Nanobody substitutions against a phage connector protein

The target is the phage gp6-like head-tail connector protein.

Target sequence: MITLERAKLQCRVDHDDEDVLFLEWIAQADEEIAIDIDRKIISNESERTSETDIVDCKKLDNARLVFIEYKYSRSLEGKPQAYWDILQPIREMGV

Starting nanobody, numbered sequentially along the chain: QVQLQESGGGLVQPGGSLRLSCAASGFTFSRAEMSWVRQAPGEGREWVSDIAASGRYKYYADSVKGRFTIARDNVKNTLYLLMDSLKSDDTAVYYCARDSYDPSTGKLITYWGQGTQVTVSS

All structures and outcomes here are computed, not measured in experiments.

Step 1. Is the nanobody variant Tyr101Leu + Leu108Ser worth synthesizing for tighter binding? Likely yes: it is predicted to bind better than the start and becomes the reference, the design that later steps build on and are compared with. In CDR3, Leu101 still rests on target Trp84 but loses the tyrosine's hydrogen bond to Gln88. Ser108 gives up packing against target Pro80 and Trp84 and gains a backbone hydrogen bond to Gln81. This step alone cannot separate their contributions.

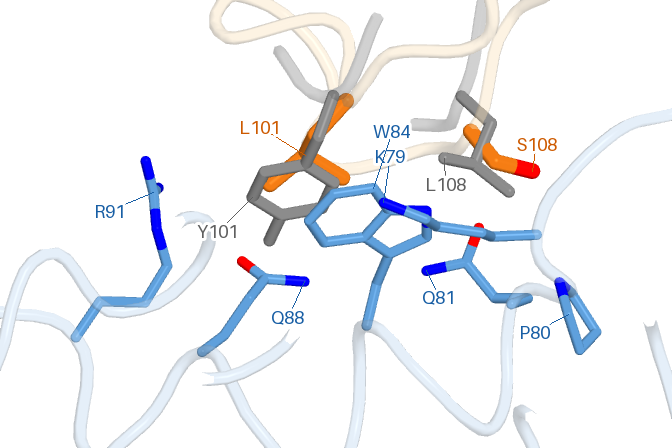
Tyr101Leu + Leu108Ser near target Gln81, Trp84 and Gln88, with old side chains gray, new ones orange and target residues blue. In every panel, a dashed line is a polar contact in that particular model; the text counts only contacts that most of the models share.

Step 2. Does Glu33Tyr + Ser108Lys undermine what the reference does well? Yes, predicted binding is far worse, with no reliable placement of the nanobody. Glu33 in CDR1 normally forms a salt bridge with target Lys71 and a hydrogen bond with Gln28. Tyrosine cannot supply that charge, though the long, positive Lys108 may also contribute.

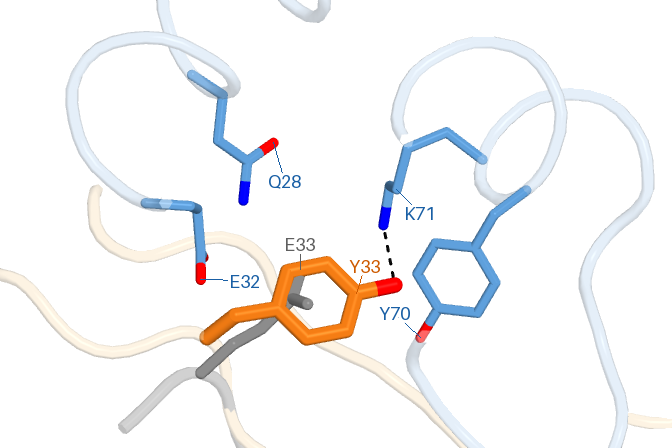
Glu33Tyr beside target Gln28, Glu32, Tyr70 and Lys71.

Step 3. How does Tyr57Met + Gly106Tyr affect affinity? Predicted affinity drops sharply, and no convincing complex emerges. The pair removes a CDR2 ring that lies against target Glu24, Ala27 and Gln28, and adds bulk where the CDR3 backbone hydrogen-bonds to target Gln81. Either could spoil the fit.

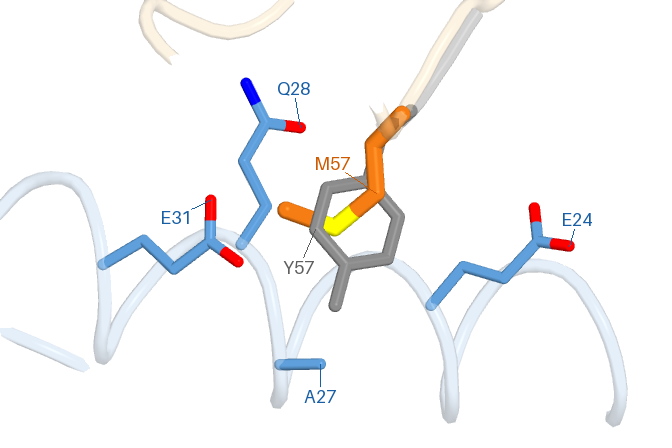
Tyr57Met beside target Glu24, Ala27, Gln28 and Glu31.

Step 4. Is Thr110Val worth making for tighter binding? Very likely: it is predicted to bind far better and becomes the reference. Thr110 in CDR3 hydrogen-bonds to the backbone of target Glu77, whereas the similarly shaped valine packs against that residue. Binder Asp99 also gains a salt bridge to target Lys79. A methyl is cheaper to remove from water than a hydroxyl, which may help CDR3 settle against this target loop.

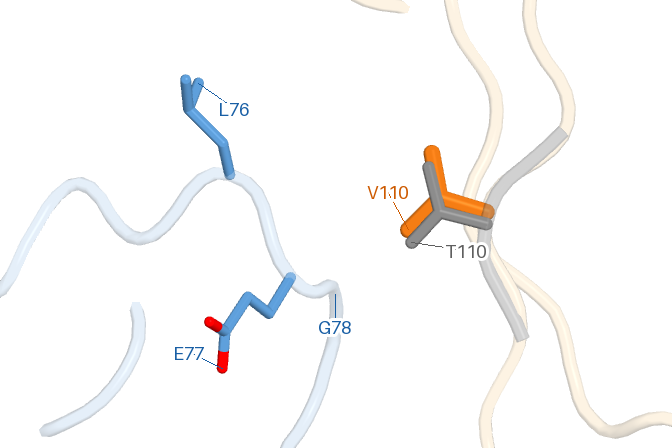
Thr110Val beside target Leu76, Glu77 and Gly78.

Step 5. Does Ser108Tyr undercut the reference? Yes, modelled binding is weaker. Ser108 hydrogen-bonds to the backbone of target Lys79 and, through its own backbone, to Gln81. Tyrosine trades these for a hydrogen bond to target Asp36 and packing against Lys79 and Trp84. The ring may displace CDR3, since binder Asp99 loses its salt bridge and binder Gly106 its hydrogen bond.

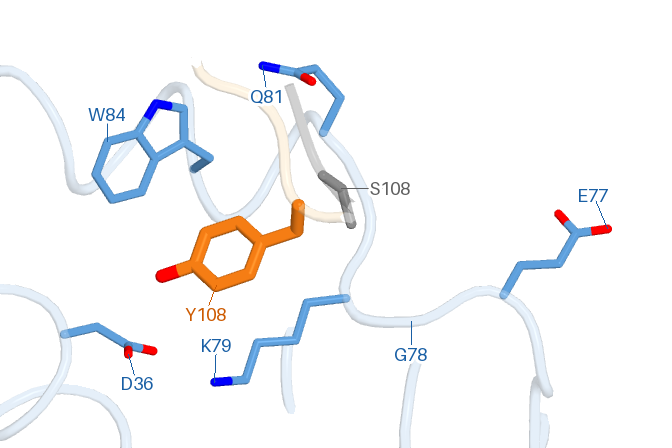
Ser108Tyr among target Asp36, Lys79, Gln81 and Trp84.

Step 6. What does Glu33Thr + Tyr57His do to affinity? Computed affinity falls steeply, leaving the binding position uncertain. Threonine is short and neutral, so it cannot replace the salt bridge to target Lys71, while histidine offers a smaller, more polar ring to the target helix around Ala27. The loss cannot be assigned to either alone.

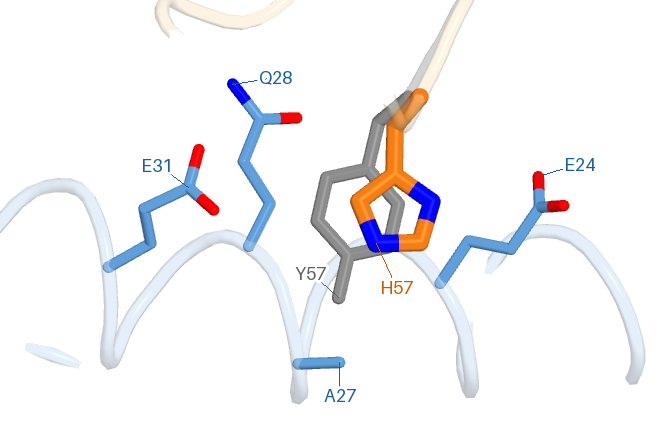
Tyr57His, overlaid on the earlier design's pose, with target Glu24, Ala27, Gln28 and Glu31.

Step 7. Is Ala52Leu + Ser108Asn a good candidate for tighter binding? No, it is expected to bind far worse, and its docking is unreliable. Ala52 in CDR2 sits against target Gln28, where leucine may not fit. Asparagine could also disturb the hydrogen bonds that Ser108 makes with target Lys79 and Gln81.

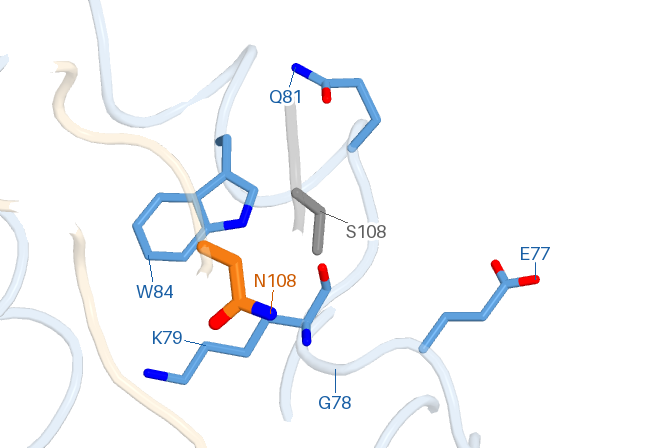
Ser108Asn near target Lys79, Gln81 and Trp84.

Step 8. Does Ser108Leu undermine the reference? Yes, restoring the starting leucine makes predicted binding far worse. It packs against target Lys79, Pro80, Gln81 and Trp84 and keeps the backbone bond to Gln81. However, target Lys79 loses both its backbone hydrogen bond with the serine and its salt bridge with binder Asp99. The added nonpolar contact apparently cannot repay those polar interactions.

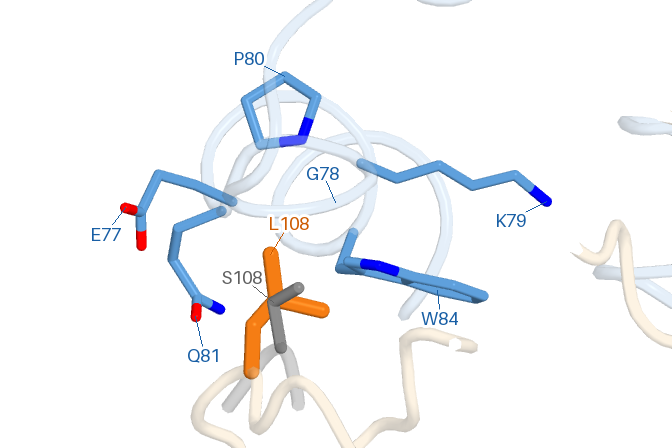
Ser108Leu against target Lys79, Pro80, Gln81 and Trp84.

Step 9. How does affinity respond to Ala53Arg + Ser54Thr? It is predicted to decrease greatly. In CDR2, Ala53 only grazes target Ile35, while arginine packs there and forms salt bridges with Glu32 and Asp36, but also approaches the positive Lys79. Thr54 loses the serine's hydrogen bond to target Glu31, binder Asp99 its salt bridge, and binder Ser108 its bond to target Gln81. The new charge pairs seem to be outweighed by this disruption.

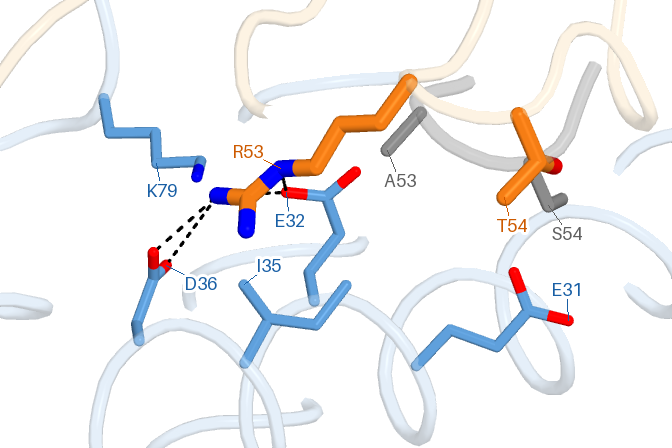
Ala53Arg + Ser54Thr near target Glu31, Glu32, Ile35, Asp36 and Lys79.

Step 10. Is Ala52Thr worth synthesizing for higher affinity? No, it is predicted to bind far worse. Both side chains rest against target Gln28, so the contacts do not explain the loss. The site may be too snug for a branched residue.

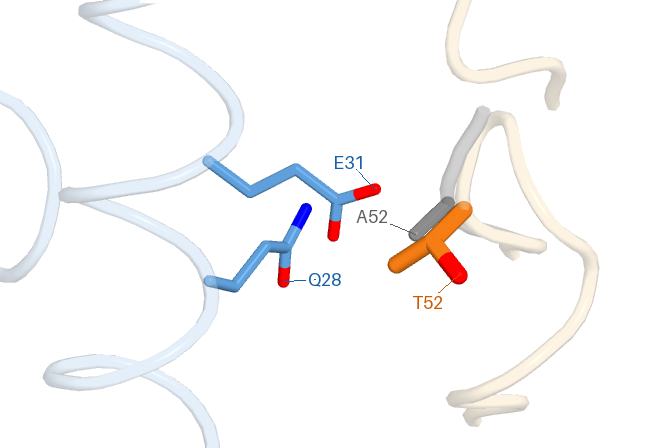
Ala52Thr beside target Gln28 and Glu31.

Step 11. Does Tyr59Leu compromise the reference? Yes, computed binding weakens. This CDR2 tyrosine lies against target Leu21, Trp25 and Lys71 and hydrogen-bonds to Gln28. Of these target partners, leucine keeps only Trp25, while adding Arg74, and the salt bridge from binder Asp99 disappears. A broad ring with a hydroxyl seems better suited to this partly polar surface.

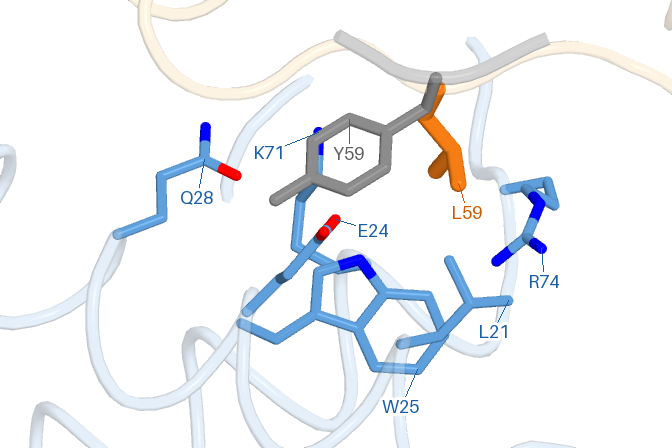
Tyr59Leu among target Leu21, Trp25, Gln28, Lys71 and Arg74.

Step 12. What is the effect of Ala52Val on affinity? Predicted affinity is much lower, and the nanobody finds no dependable orientation. Since nonpolar valine fares badly just as threonine does, the likely problem beside target Gln28 is bulk rather than polarity.

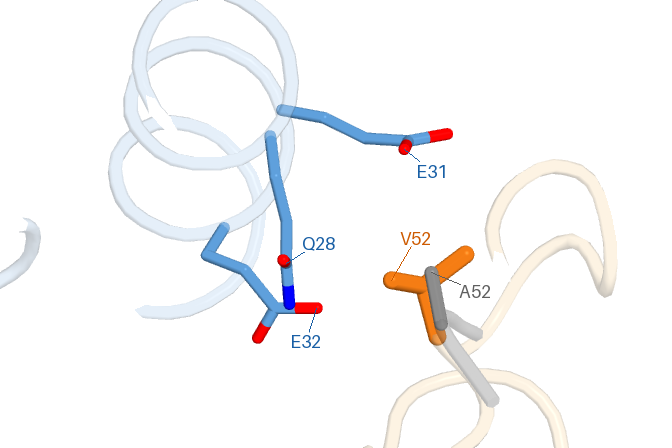
Ala52Val near target Gln28, Glu31 and Glu32.

Step 13. Does Lys107Thr + Val110Leu merit synthesis as a tighter binder? No, it is expected to bind worse. Thr107 packs against target Gln81, which the lysine hardly reaches, and Leu110 keeps the valine's contact with target Glu77. The salt bridge between binder Asp99 and target Lys79 is lost, perhaps because one or both substitutions shift CDR3.

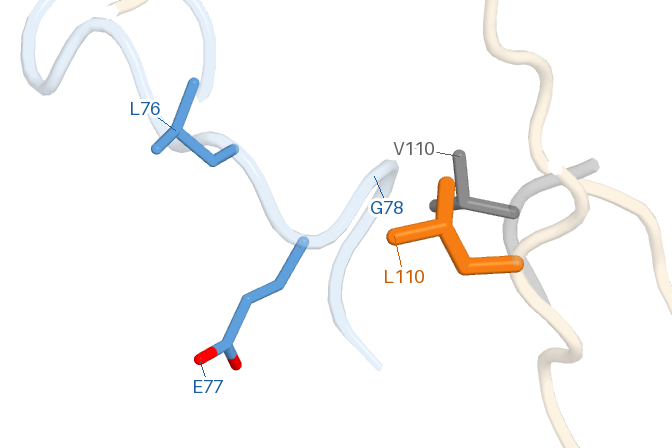
Val110Leu beside target Leu76, Glu77 and Gly78.

Step 14. Does Leu101Tyr + Ser108Pro undermine what the reference does well? No, it builds on it, with better predicted binding, and becomes the reference. Tyr101 lies against target Trp84 and Arg91, as the leucine does. Pro108 replaces the serine's hydrogen bonds with packing against target Gln81 and Trp84, and binder Asp99 keeps its salt bridge. Compact, rigid proline may steady the loop, and tyrosine may offer a broader face, but neither is tested alone.

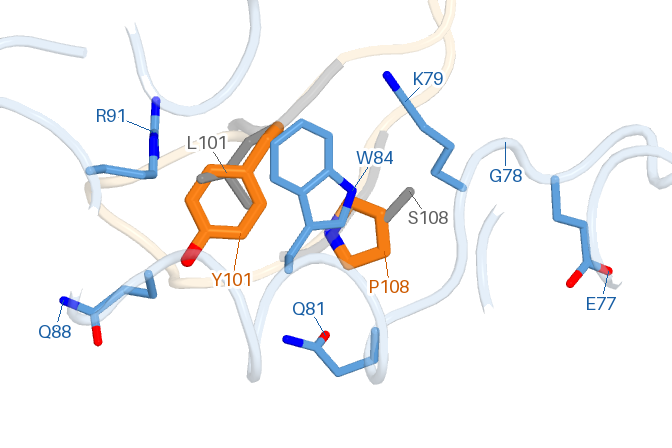
Leu101Tyr + Ser108Pro near target Lys79, Gln81, Trp84 and Arg91.

Step 15. How does Asp99Phe change affinity? Modelled affinity decreases. Asp99 in CDR3 engages target Lys79 through packing, a salt bridge and a hydrogen bond to its backbone. Phenylalanine keeps contact with target Gly78 and reaches Leu76, but its ring cannot replace those polar bonds, which probably explains the decline.

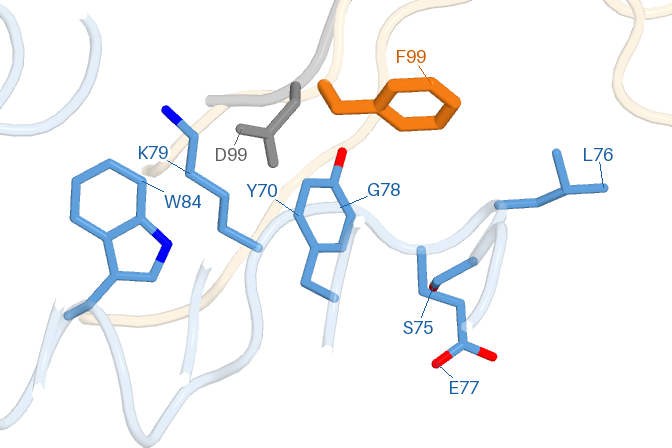
Asp99Phe beside target Leu76, Gly78 and Lys79.

Step 16. Is Arg31Tyr + Glu33Gln worth making for tighter binding? No, it is predicted to bind far worse. Arg31 forms a salt bridge with target Asp38 and holds Ile35 by packing and a hydrogen bond to its backbone, whereas tyrosine lands on Gly94 and Val95 at the target's end. Gln33 leaves target Gln28 and Lys71 and merely brushes Ile35, Asp36 and Trp84. Removing both charges appears to unseat CDR1.

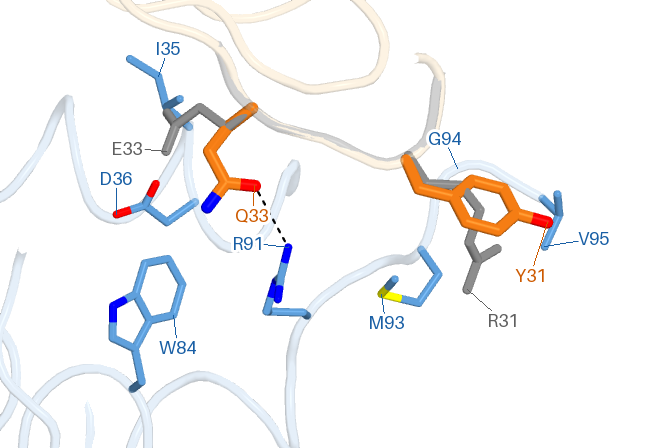
Arg31Tyr + Glu33Gln, with the old binder overlaid on the new pose, near target Ile35, Asp36, Trp84, Gly94 and Val95.

Step 17. Does Ser54Pro + Tyr101Asp undercut the reference? Yes, computed binding is much weaker, with no trustworthy bound structure. Proline removes the hydroxyl that bonds to target Glu31 and may distort CDR2. Aspartate puts a small, charged group where a ring meets target Trp84 and Arg91. Either could be responsible.

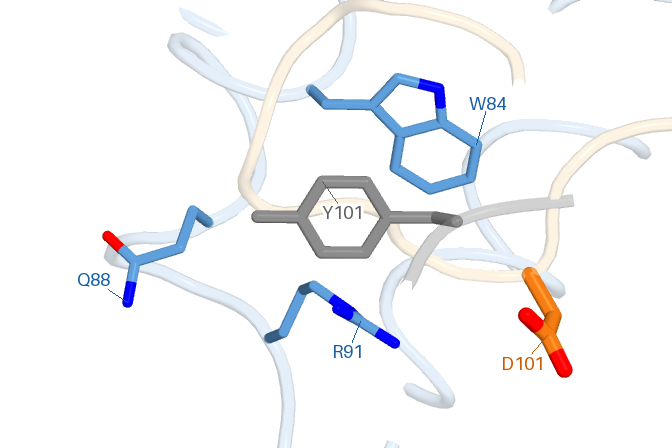
Tyr101Asp, overlaid on the earlier design's pose, with target Trp84, Gln88 and Arg91.

The best design overall is the reference from step 14, which is predicted to bind far better than the start and has a confidently modelled interface. Because position 101 returns to tyrosine, its net change is Leu108Pro + Thr110Val.

Final sequence: QVQLQESGGGLVQPGGSLRLSCAASGFTFSRAEMSWVRQAPGEGREWVSDIAASGRYKYYADSVKGRFTIARDNVKNTLYLLMDSLKSDDTAVYYCARDSYDPSTGKPIVYWGQGTQVTVSS

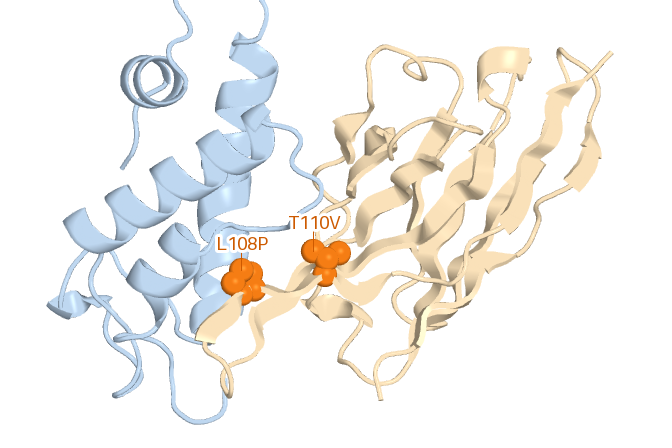
The final complex, with the target pale blue, the binder pale orange and the side chains that differ from the start as orange spheres.

What does this target want from a binder? Along its helices, the predictions favor a charged CDR1, with binder Arg31 reaching target Ile35 and the nearby Asp38, and binder Glu33 joining CDR2's Asp50 at target Lys71. In CDR2 they favor a small Ala52 against target Gln28, a Ser54 hydroxyl for target Glu31, and tyrosines at 57 and 59 across the helix face.

At the target's loop, framework Trp47 and Val37 cover target Arg74 and Leu76. Here the predictions favor a small, nonpolar Val110 against target Glu77 and an acidic Asp99 paired with target Lys79, a salt bridge that many of the poorer variants lose. Around target Gln81 and Trp84, they favor keeping binder Gly106 and a compact residue at 108, either serine with Leu101 or, better, proline with Tyr101.

The predictions argue against enlarging binder position 52, placing leucine or tyrosine at 108, and replacing Tyr59 or Asp99 with purely nonpolar side chains. Removing the CDR1 charges or Tyr57 also looks risky, though that evidence comes only from paired substitutions. Added contacts are not expected to help when they cost the interactions that already hold the loops in place.